# Antibody mutations at an interface with SdhE

The target is the FAD assembly factor SdhE from Alphaproteobacteria: MAEDIEIRRKRLLHRSLYTGMKEVDILLGSFARRHLQTFTEVELDQYETLLESYDDPQIYAWAIGRDPVPPHLDTGVMKLLKAYKLSF

The starting binder is an antibody Fv: VH: QVQLVQSGAEVKKPGASVKVSCKASGYTFTNYFIHWVRQAPGQGLEWMGYINPLNGDTKYAQNFQDRVTMTRDTSISTAYMELSRLRSDDTAVYYCARTYQRSEMSPLGYWGQGTTVTVSS VL: DIVMSQSPSSLSASVGDRVTITCKSSQSLYDSIVDINYLAWYQQKPGKSPKLLIYWASIRVSGVPDRFSGSGSGTDFTLTISSLQPEDFATYYCQQTADGGTFGQGTKLEIK

The predicted pose of the binder on its target:
């Protein structure tokens, strides 16, 4: 059953804000607030797959450049996440 | 298809413990929280608590805090609820339920069939 | 624990009636960051497990008929059935999901 896109954006925003790790909540929450409203369905798919497939410490390590991103994950949304700056 | 199958009915005496199982299938067990909810005959739904199967973290309702233990075995996709020091007013149907969404703040989209626990002398 | 108060406890109505059930929480269920009220509504028929109807106060689960609608924000919430059908005679529960998952005491909807 297809989820309404605005409901999907709210769900992903909630997931990004409430990870349980303060540093991850701040980074992903800020990123999601900045970007989710303008994500295409492809970008929503990429972001959701990332959040569903990996644990939050690993996502954080990739986002801040502590760990190199595997080439198959280094797509549009991951590039945006890596480029995102908290002091915007 | 998401399915939650609970263990069978139990008859217990006051002071005993009961452990109800809830076997999950049709989804990735560790991705969604499992709640336990009971319903005494003719009464409403009473929330008992939840468990995050990923890490085993639990939250219990205040009036069950000292008597309830929720656990899981990820190798067989099964959650458990144990209620100790049973009294006659613990007689109820006990449900397990999976969250609708992948979030601890999600309502309960999928319910087990219920397990009747009868506590009588 | 957040306390949920439901009213009325029981209600008699006829097929075709518009009915409303209210639910009040002891604390606000509104999360302004995500614009979500953590309130759900369930239907339960005798001998059956509960069925989720509405989440986030107003969003119908897929397959739930349009006659079911939810509204409200903060501490005050309403479930409305716009034209009661024979299959709607059941007990209805609200649940908060902001902190744990406590339920209201239920509203039994009976045929008049």
């Amino acid at each position: 059953m297809a989820e309404d896109i605005e409901i999907r954006r709210k769900r992903l925003l909630h997931r990004s804000l409430y990870t349980g790790m303060k540093e991850v909540d701040i980074l992903l929450g800020s990123f999601a607030r900045r970007h989710l409203q303008t994500f295409t369905e492809v970008e929503l798919d990429q972001y959701e797959t990332l959040l569903e497939s990996y644990d939050d410490p690993q996502i954080y390590a990739w986002a801040i450049g502590r760990d190199p991103v595997p080439p198959h994950l280094d797509t549009g949304v991951m590039k945006l996440l890596k480029a995102y700056k908290l002091s915007f | 298809q998401v399915q939650l199958v609970q263990s069978g009915a139990e008859v217990k005496k006051p002071g005993a413990s009961v452990k109800v199982s809830c076997k999950a299938s049709g989804y990735t067990f560790t991705n969604y929280f499992i709640h336990w909810v009971r319903q005494a005959p003719g009464q409403g739904l009473e929330w008992m608590g939840y468990i995050n199967p990923l890490n085993g973290d639990t939250k219990y309702a205040q009036n069950f805090q000292d008597r309830v233990t929720m656990t899981r075995d990820t190798s067989i996709s099964t959650a458990y609820m144990e209620l100790s020091r049973l009294r006659s007013d613990d007689t109820a149907v006990y449900y397990c339920a999976r969250t609708y969404q992948r979030s601890e703040m999600s309502p309960l989209g999928y319910w087990g069939q219920g397990t009747t626990v009868t506590v009588s002398s | 624990d957040i306390v949920m108060s439901q009213s009325p406890s029981s209600l008699s109505a006829s097929v075709g009636d518009r009915v409303t059930i209210t639910c009040k929480s002891s604390q606000s269920l509104y999360d302004s960051i995500v614009d979500i009220n953590y309130l759900a509504w369930y239907q339960q028929k005798p001998g059956k497990s509960p069925k989720l109807l509405i989440y986030w106060a107003s969003i119908r689960v897929s397959g739930v008929p349009d006659r079911f609608s939810g509204s409200g924000s903060g501490t005050d919430f309403t479930l409305t059935i716009s034209s009661l059908q024979p299959e709607d005679f059941a007990t209805y529960y609200c649940q908060q999901t902001a902190d744990g998952g406590t339920f209201g005491q239920g509203t039994k909807l009976e045929i008049k």

The site is largely helical. A stretch of SdhE carrying I7, K10, R11, L13, H14 and R15 leads into a loop at Y18, and a second patch runs from L51 to P57. Numbering is sequential along each chain and follows no antibody scheme.

All structures here are computer models, and every effect on binding is predicted from them, not measured. Each mutant is compared with the reference, the best design up to that point.

## Heavy-chain M105L

Heavy-chain M105, in CDR-H3, rests against target H14. Leucine is predicted to be tolerated, and the reference stays as it is. The new side chain lies against target Y18, so one nonpolar contact with a ring probably substitutes for another.

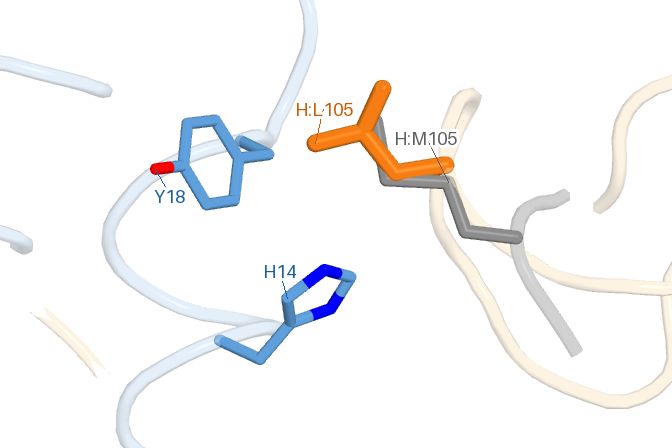
Heavy-chain M105L is shown with the old side chain in gray, the new one in orange, and target H14 and Y18 in blue. The close-ups each come from a single predicted structure, whose polar contacts are dashed; the discussion ignores those that don't recur across predictions.

## Light-chain V34F

Light-chain V34, in CDR-L1, sits against target L13 and H14. The phenylalanine mutant is a poorer predicted binder. It cannot be placed reliably on the target, so a poor fit for the larger ring is only an inference.

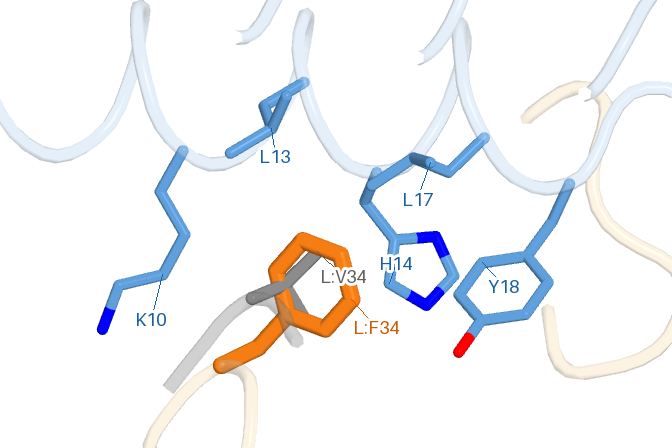
Light-chain V34F is shown near target K10, L13 and H14.

## Light-chain D31N and I36V

In CDR-L1, light-chain D31 hydrogen-bonds to target Y18, and light-chain I36 lies against target K10 and H14. With both mutations, predicted affinity is higher, and this mutant becomes the reference.

Asparagine keeps the hydrogen bond without the charge, while valine only grazes target K10. Light-chain V34 gains contact with target K10, and light-chain W56 with target H14. Either charge removal or repacking could account for the gain.

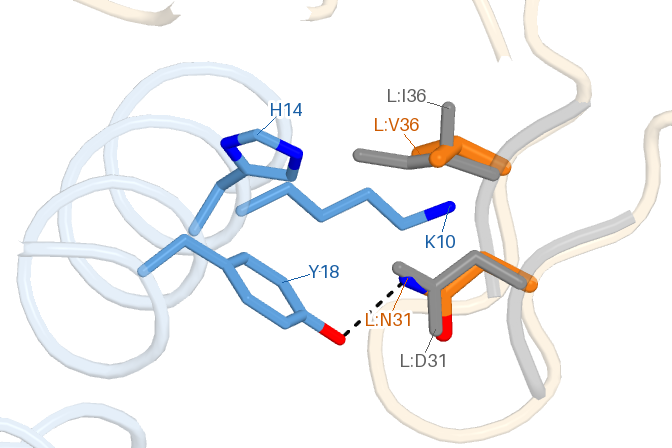
Light-chain D31N and I36V appear with target K10, H14 and Y18.

## Light-chain Y55R

Light-chain Y55, a framework residue, brushes target E3 and I7. Arginine is predicted to diminish binding. It forms a salt bridge with target E3 but also approaches target R11, and repulsion between the positive charges may outweigh the new pairing.

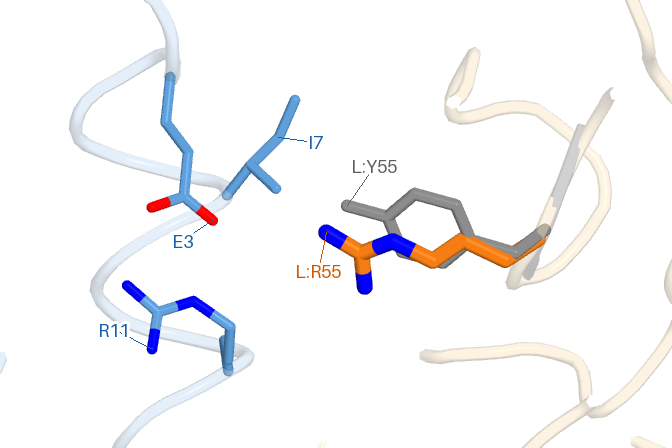
Light-chain Y55R is drawn with target E3, I7 and R11.

## Light-chain V34Y and I59L

Light-chain V34 now contacts target K10 and H14, while light-chain I59, in CDR-L2, leans on target I7. Predicted binding is far weaker for the double mutant. No dependable model of the complex emerges, and this pair alone cannot show which mutation is responsible.

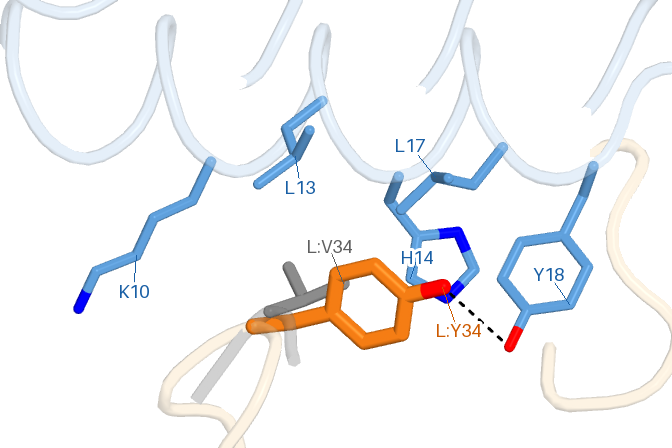
Light-chain V34Y is shown near target K10, L13 and H14.

## Light-chain W56Y

Light-chain W56, in CDR-L2, spreads across target K10, R11 and H14. Tyrosine is predicted to be severely damaging. Its contacts are uncertain, but the broad indole of tryptophan suits long basic side chains and a histidine ring, and a smaller ring probably covers them less well.

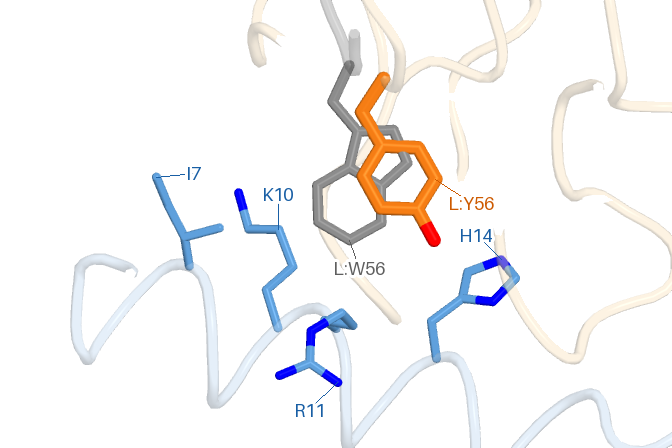
Light-chain W56Y appears with target I7, K10, R11 and H14.

## Light-chain I33Y

Light-chain I33, in CDR-L1, makes glancing contact with target L13, L17, Y18 and R33. With tyrosine, predicted affinity is lower. The ring skims only target Y18 and R33, and light-chain V36 replaces light-chain V34 against target K10. Isoleucine may better fit the edge formed by the target's leucines.

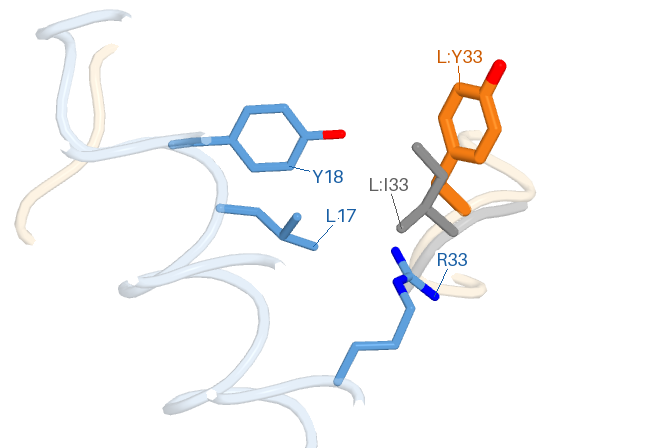
Light-chain I33Y is drawn with target L17, Y18 and R33.

## Light-chain V34Y

Light-chain V34, lying against target K10 and H14, becomes tyrosine with no accompanying mutation. The result is a far poorer predicted binder, with no trustworthy bound arrangement. Tyrosine, both bulkier and more polar than valine, is thus enough to explain the earlier double mutant, while the effect of light-chain I59L remains unknown.

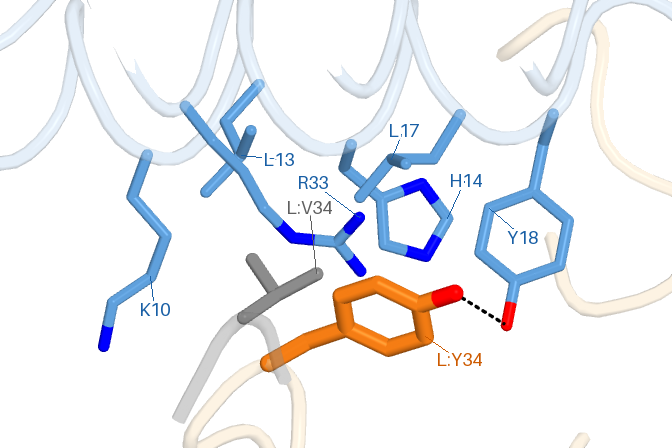
Light-chain V34Y appears with target K10, L13, H14 and R33.

## Heavy-chain S103M

Heavy-chain S103, in CDR-H3, just reaches target H14. Methionine is predicted to diminish binding. It settles against target H14 and R15, and the backbone of heavy-chain R102 gains a hydrogen bond to target R15, but light-chain V34 loses its packing against target K10. Accommodating a long side chain here may cost more than the added contacts return.

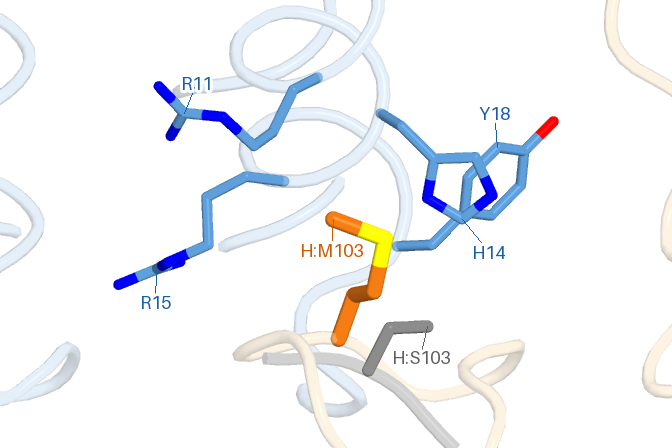
Heavy-chain S103M is shown with target R11, H14, R15 and Y18.

## Heavy-chain R102Y and light-chain I33L

Heavy-chain R102, in CDR-H3, lies along target R15 despite their like charges and hydrogen-bonds to the backbone of target L51. Light-chain I33 lightly touches target L13, L17, Y18 and R33. Predicted binding is weaker when both are replaced.

Tyrosine stays against target R15 but lacks the backbone bond. Leucine no longer reaches target L17, and light-chain V34 slips from target K10. Either mutation could be responsible.

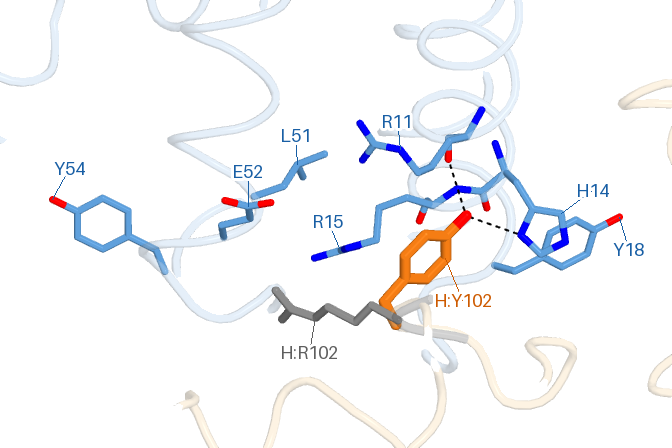
Heavy-chain R102Y is drawn near target R15, L51, E52 and Y54.

## Heavy-chain R102D and light-chain D35T

Heavy-chain R102 contacts target R15 and L51. Light-chain D35, in CDR-L1, holds target K10 through a salt bridge and a hydrogen bond from its own backbone. Together, the mutations are predicted to be damaging.

The new aspartate forms a salt bridge with target R15 but loses the bond to target L51. Threonine keeps the backbone bond to target K10 and trades the salt bridge for a hydrogen bond. The two effects cannot be separated, but pairing a charge with target R15 is not enough to benefit this mutant.

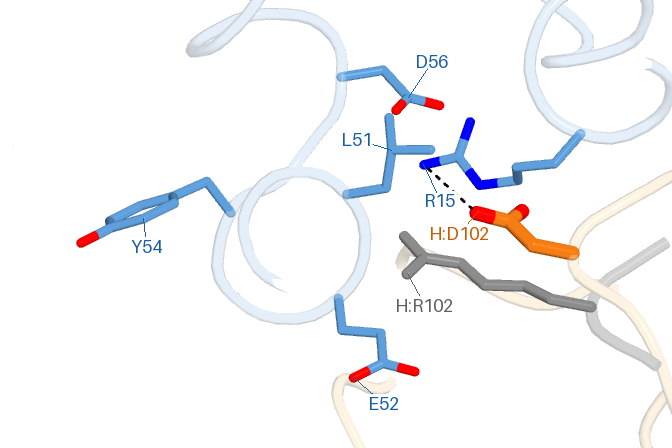
Heavy-chain R102D appears near target R15, L51 and D56.

## Light-chain V34D

Aspartate replaces light-chain V34 where it meets target K10 and H14. Predicted affinity is much lower. The bound geometry is unresolved, but a nearby lysine evidently does not ensure a place for an acid. Stripping water from a carboxylate at a nonpolar contact is a likely cost.

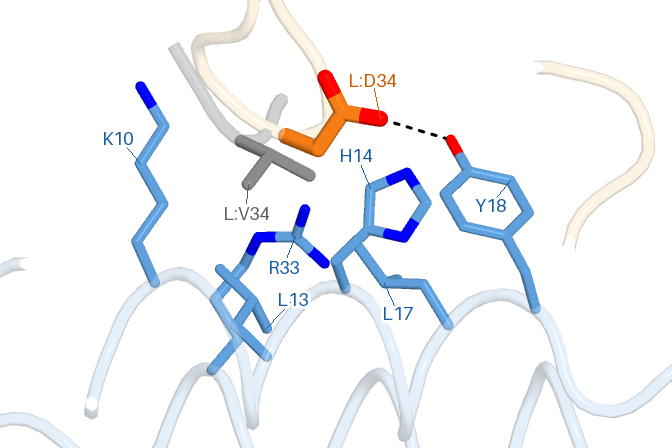
Light-chain V34D is shown near target K10, L13 and H14.

## Heavy-chain R102W

Heavy-chain R102, alongside target R15 and bonded to the backbone of target L51, changes alone to tryptophan. This mutant is a poorer predicted binder. The indole contacts target L12, R15, E48 and E52, and light-chain V36 takes over from light-chain V34 at target K10. The bond to the target backbone disappears, as with tyrosine and aspartate, suggesting that arginine's long reach as a hydrogen-bond donor matters more than extra packing.

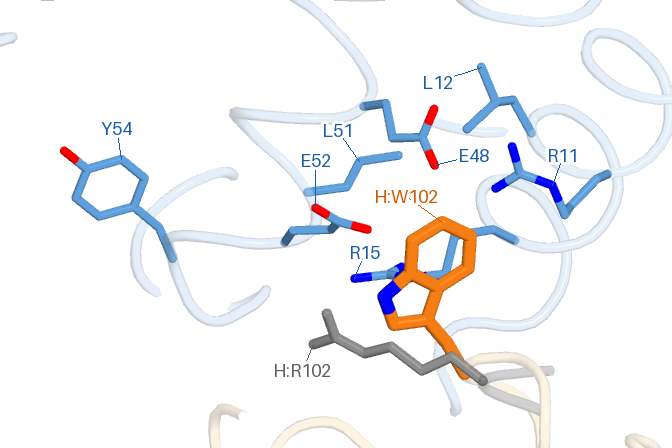
Heavy-chain R102W is drawn near target L12, R15, E48 and E52.

## Light-chain V34Q

Glutamine puts a neutral amide in place of light-chain V34, next to target K10 and H14. It is predicted to diminish binding sharply, and its contacts cannot be assigned with confidence. Taken with the aromatic and acidic replacements, this suggests that the position needs a side chain both compact and nonpolar.

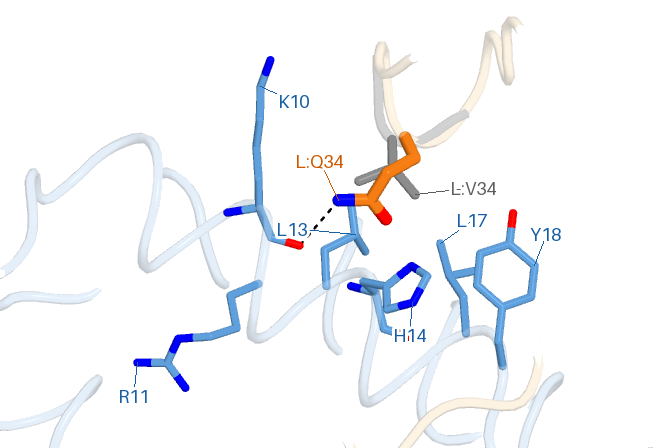
Light-chain V34Q appears near target K10, L13 and H14.

## Light-chain D35A

Light-chain D35 engages target K10 with both its carboxylate and its backbone. Alanine leaves predicted affinity about the same, and the reference keeps aspartate. Only the backbone hydrogen bond remains, so the salt bridge seems to add little, perhaps because water competes for both charges.

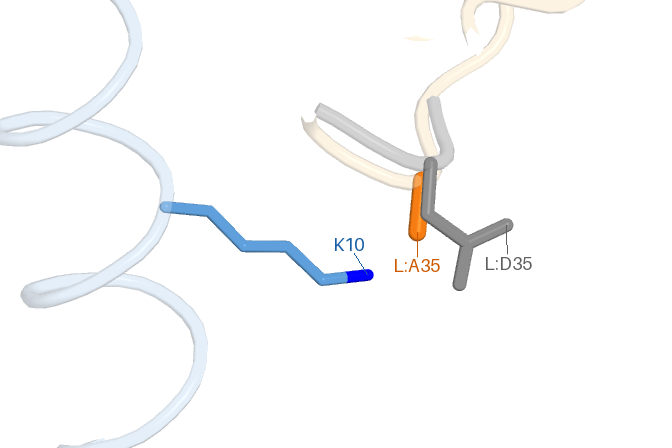
Light-chain D35A is shown with target K10.

## Heavy-chain N31H

Heavy-chain N31, in CDR-H1, has only marginal contact with target E52. Histidine is predicted to boost binding and is carried into the reference.

The ring lies against target Y54 and D55 and hydrogen-bonds to both the backbone and side chain of the latter. Heavy-chain T30 also gains a bond to target D55, and heavy-chain R102 one to the backbone of target E52. Histidine's ability to combine packing with hydrogen bonding probably secures this loop.

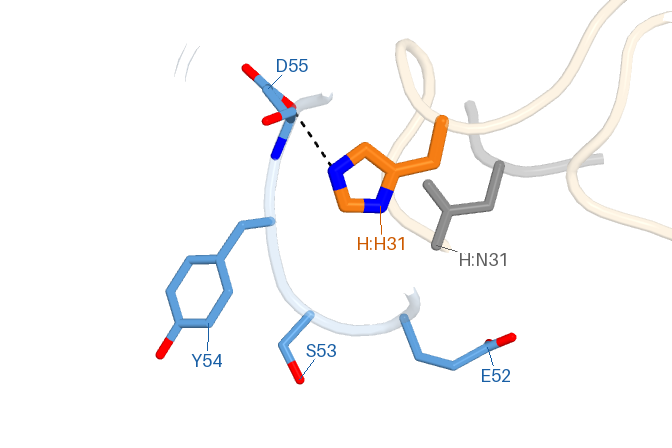
Heavy-chain N31H is drawn with target E52, S53, Y54 and D55.

## Heavy-chain S103G

In the current reference, heavy-chain S103 hydrogen-bonds to target H14 and the backbone of target Y18. Predicted binding is stronger with glycine, and this mutant becomes the reference.

Glycine merely brushes target Y18 and T19, so its contacts do not explain the gain. It may relieve crowding or allow a more favorable CDR-H3 backbone shape, which would also fit the loss with methionine.

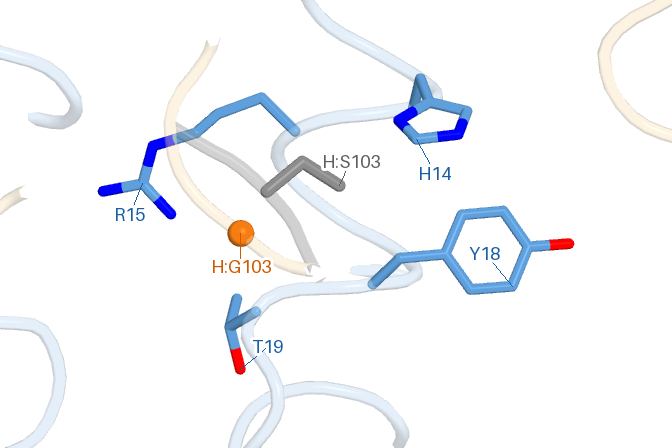
Heavy-chain S103G appears with target H14, R15, Y18 and T19.

## Light-chain V36I

Light-chain V36, which grazes target K10, returns to isoleucine. The mutation is predicted to be tolerated without benefit, so the reference keeps valine.

Isoleucine regains target K10 and H14, while light-chain V34 gives up the former and light-chain W56 the latter. The two arrangements appear interchangeable. This points to light-chain D31N as the source of the earlier joint gain, although the heavy chain has since changed.

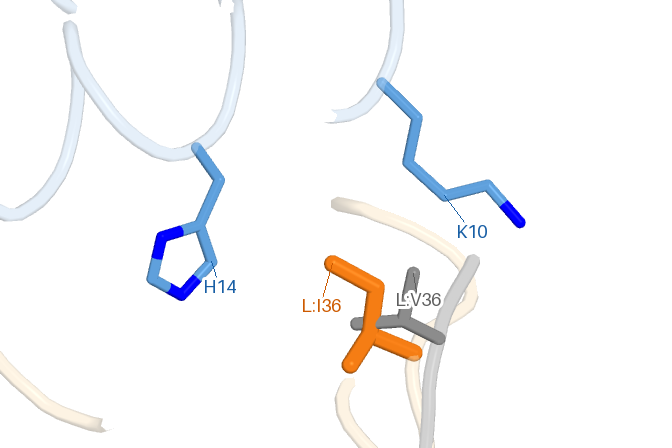
Light-chain V36I is shown with target K10 and H14.

## The final design

The best design overall carries light-chain D31N and I36V with heavy-chain N31H and S103G: VH: QVQLVQSGAEVKKPGASVKVSCKASGYTFTHYFIHWVRQAPGQGLEWMGYINPLNGDTKYAQNFQDRVTMTRDTSISTAYMELSRLRSDDTAVYYCARTYQRGEMSPLGYWGQGTTVTVSS VL: DIVMSQSPSSLSASVGDRVTITCKSSQSLYNSIVDVNYLAWYQQKPGKSPKLLIYWASIRVSGVPDRFSGSGSGTDFTLTISSLQPEDFATYYCQQTADGGTFGQGTKLEIK

It is a far better predicted binder than the starting Fv, and its interface is modelled with confidence.

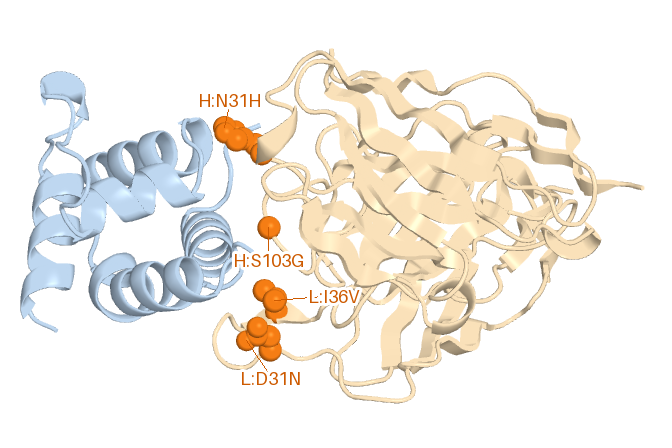
The whole final complex shows the target in pale blue, the binder in pale orange, and side chains that differ from the start as orange spheres.

## What SdhE wants from a binder

Along the target helix from K10 to H14, the predictions favor well-fitted packing: a compact, nonpolar valine at light-chain 34 and a broad tryptophan at light-chain 56. Replacing these brings the largest predicted losses. Light-chain Y38 adds a hydrogen bond to target H14, light-chain I59 covers target I7, and a neutral amide at light-chain 31 appears to suit target Y18.

At the second patch, they favor hydrogen-bond donors. Heavy-chain H31 and T30 engage target D55, beside heavy-chain L54 on target D55 and P57. In the final model, heavy-chain R102 bonds to the backbones of target L51 and Y54 and forms a salt bridge with target D56. Next to it, heavy-chain 103 does best as glycine. There is more latitude at heavy-chain 105 and light-chain 35 and 36, which accept leucine, alanine and isoleucine, respectively.

The predictions argue against aromatic or polar residues at light-chain 34, a smaller ring at light-chain 56, added bulk at light-chain 33 or heavy-chain 103, arginine at light-chain 55, and giving up arginine at heavy-chain 102, even where the replacement offers more contact or a new salt bridge.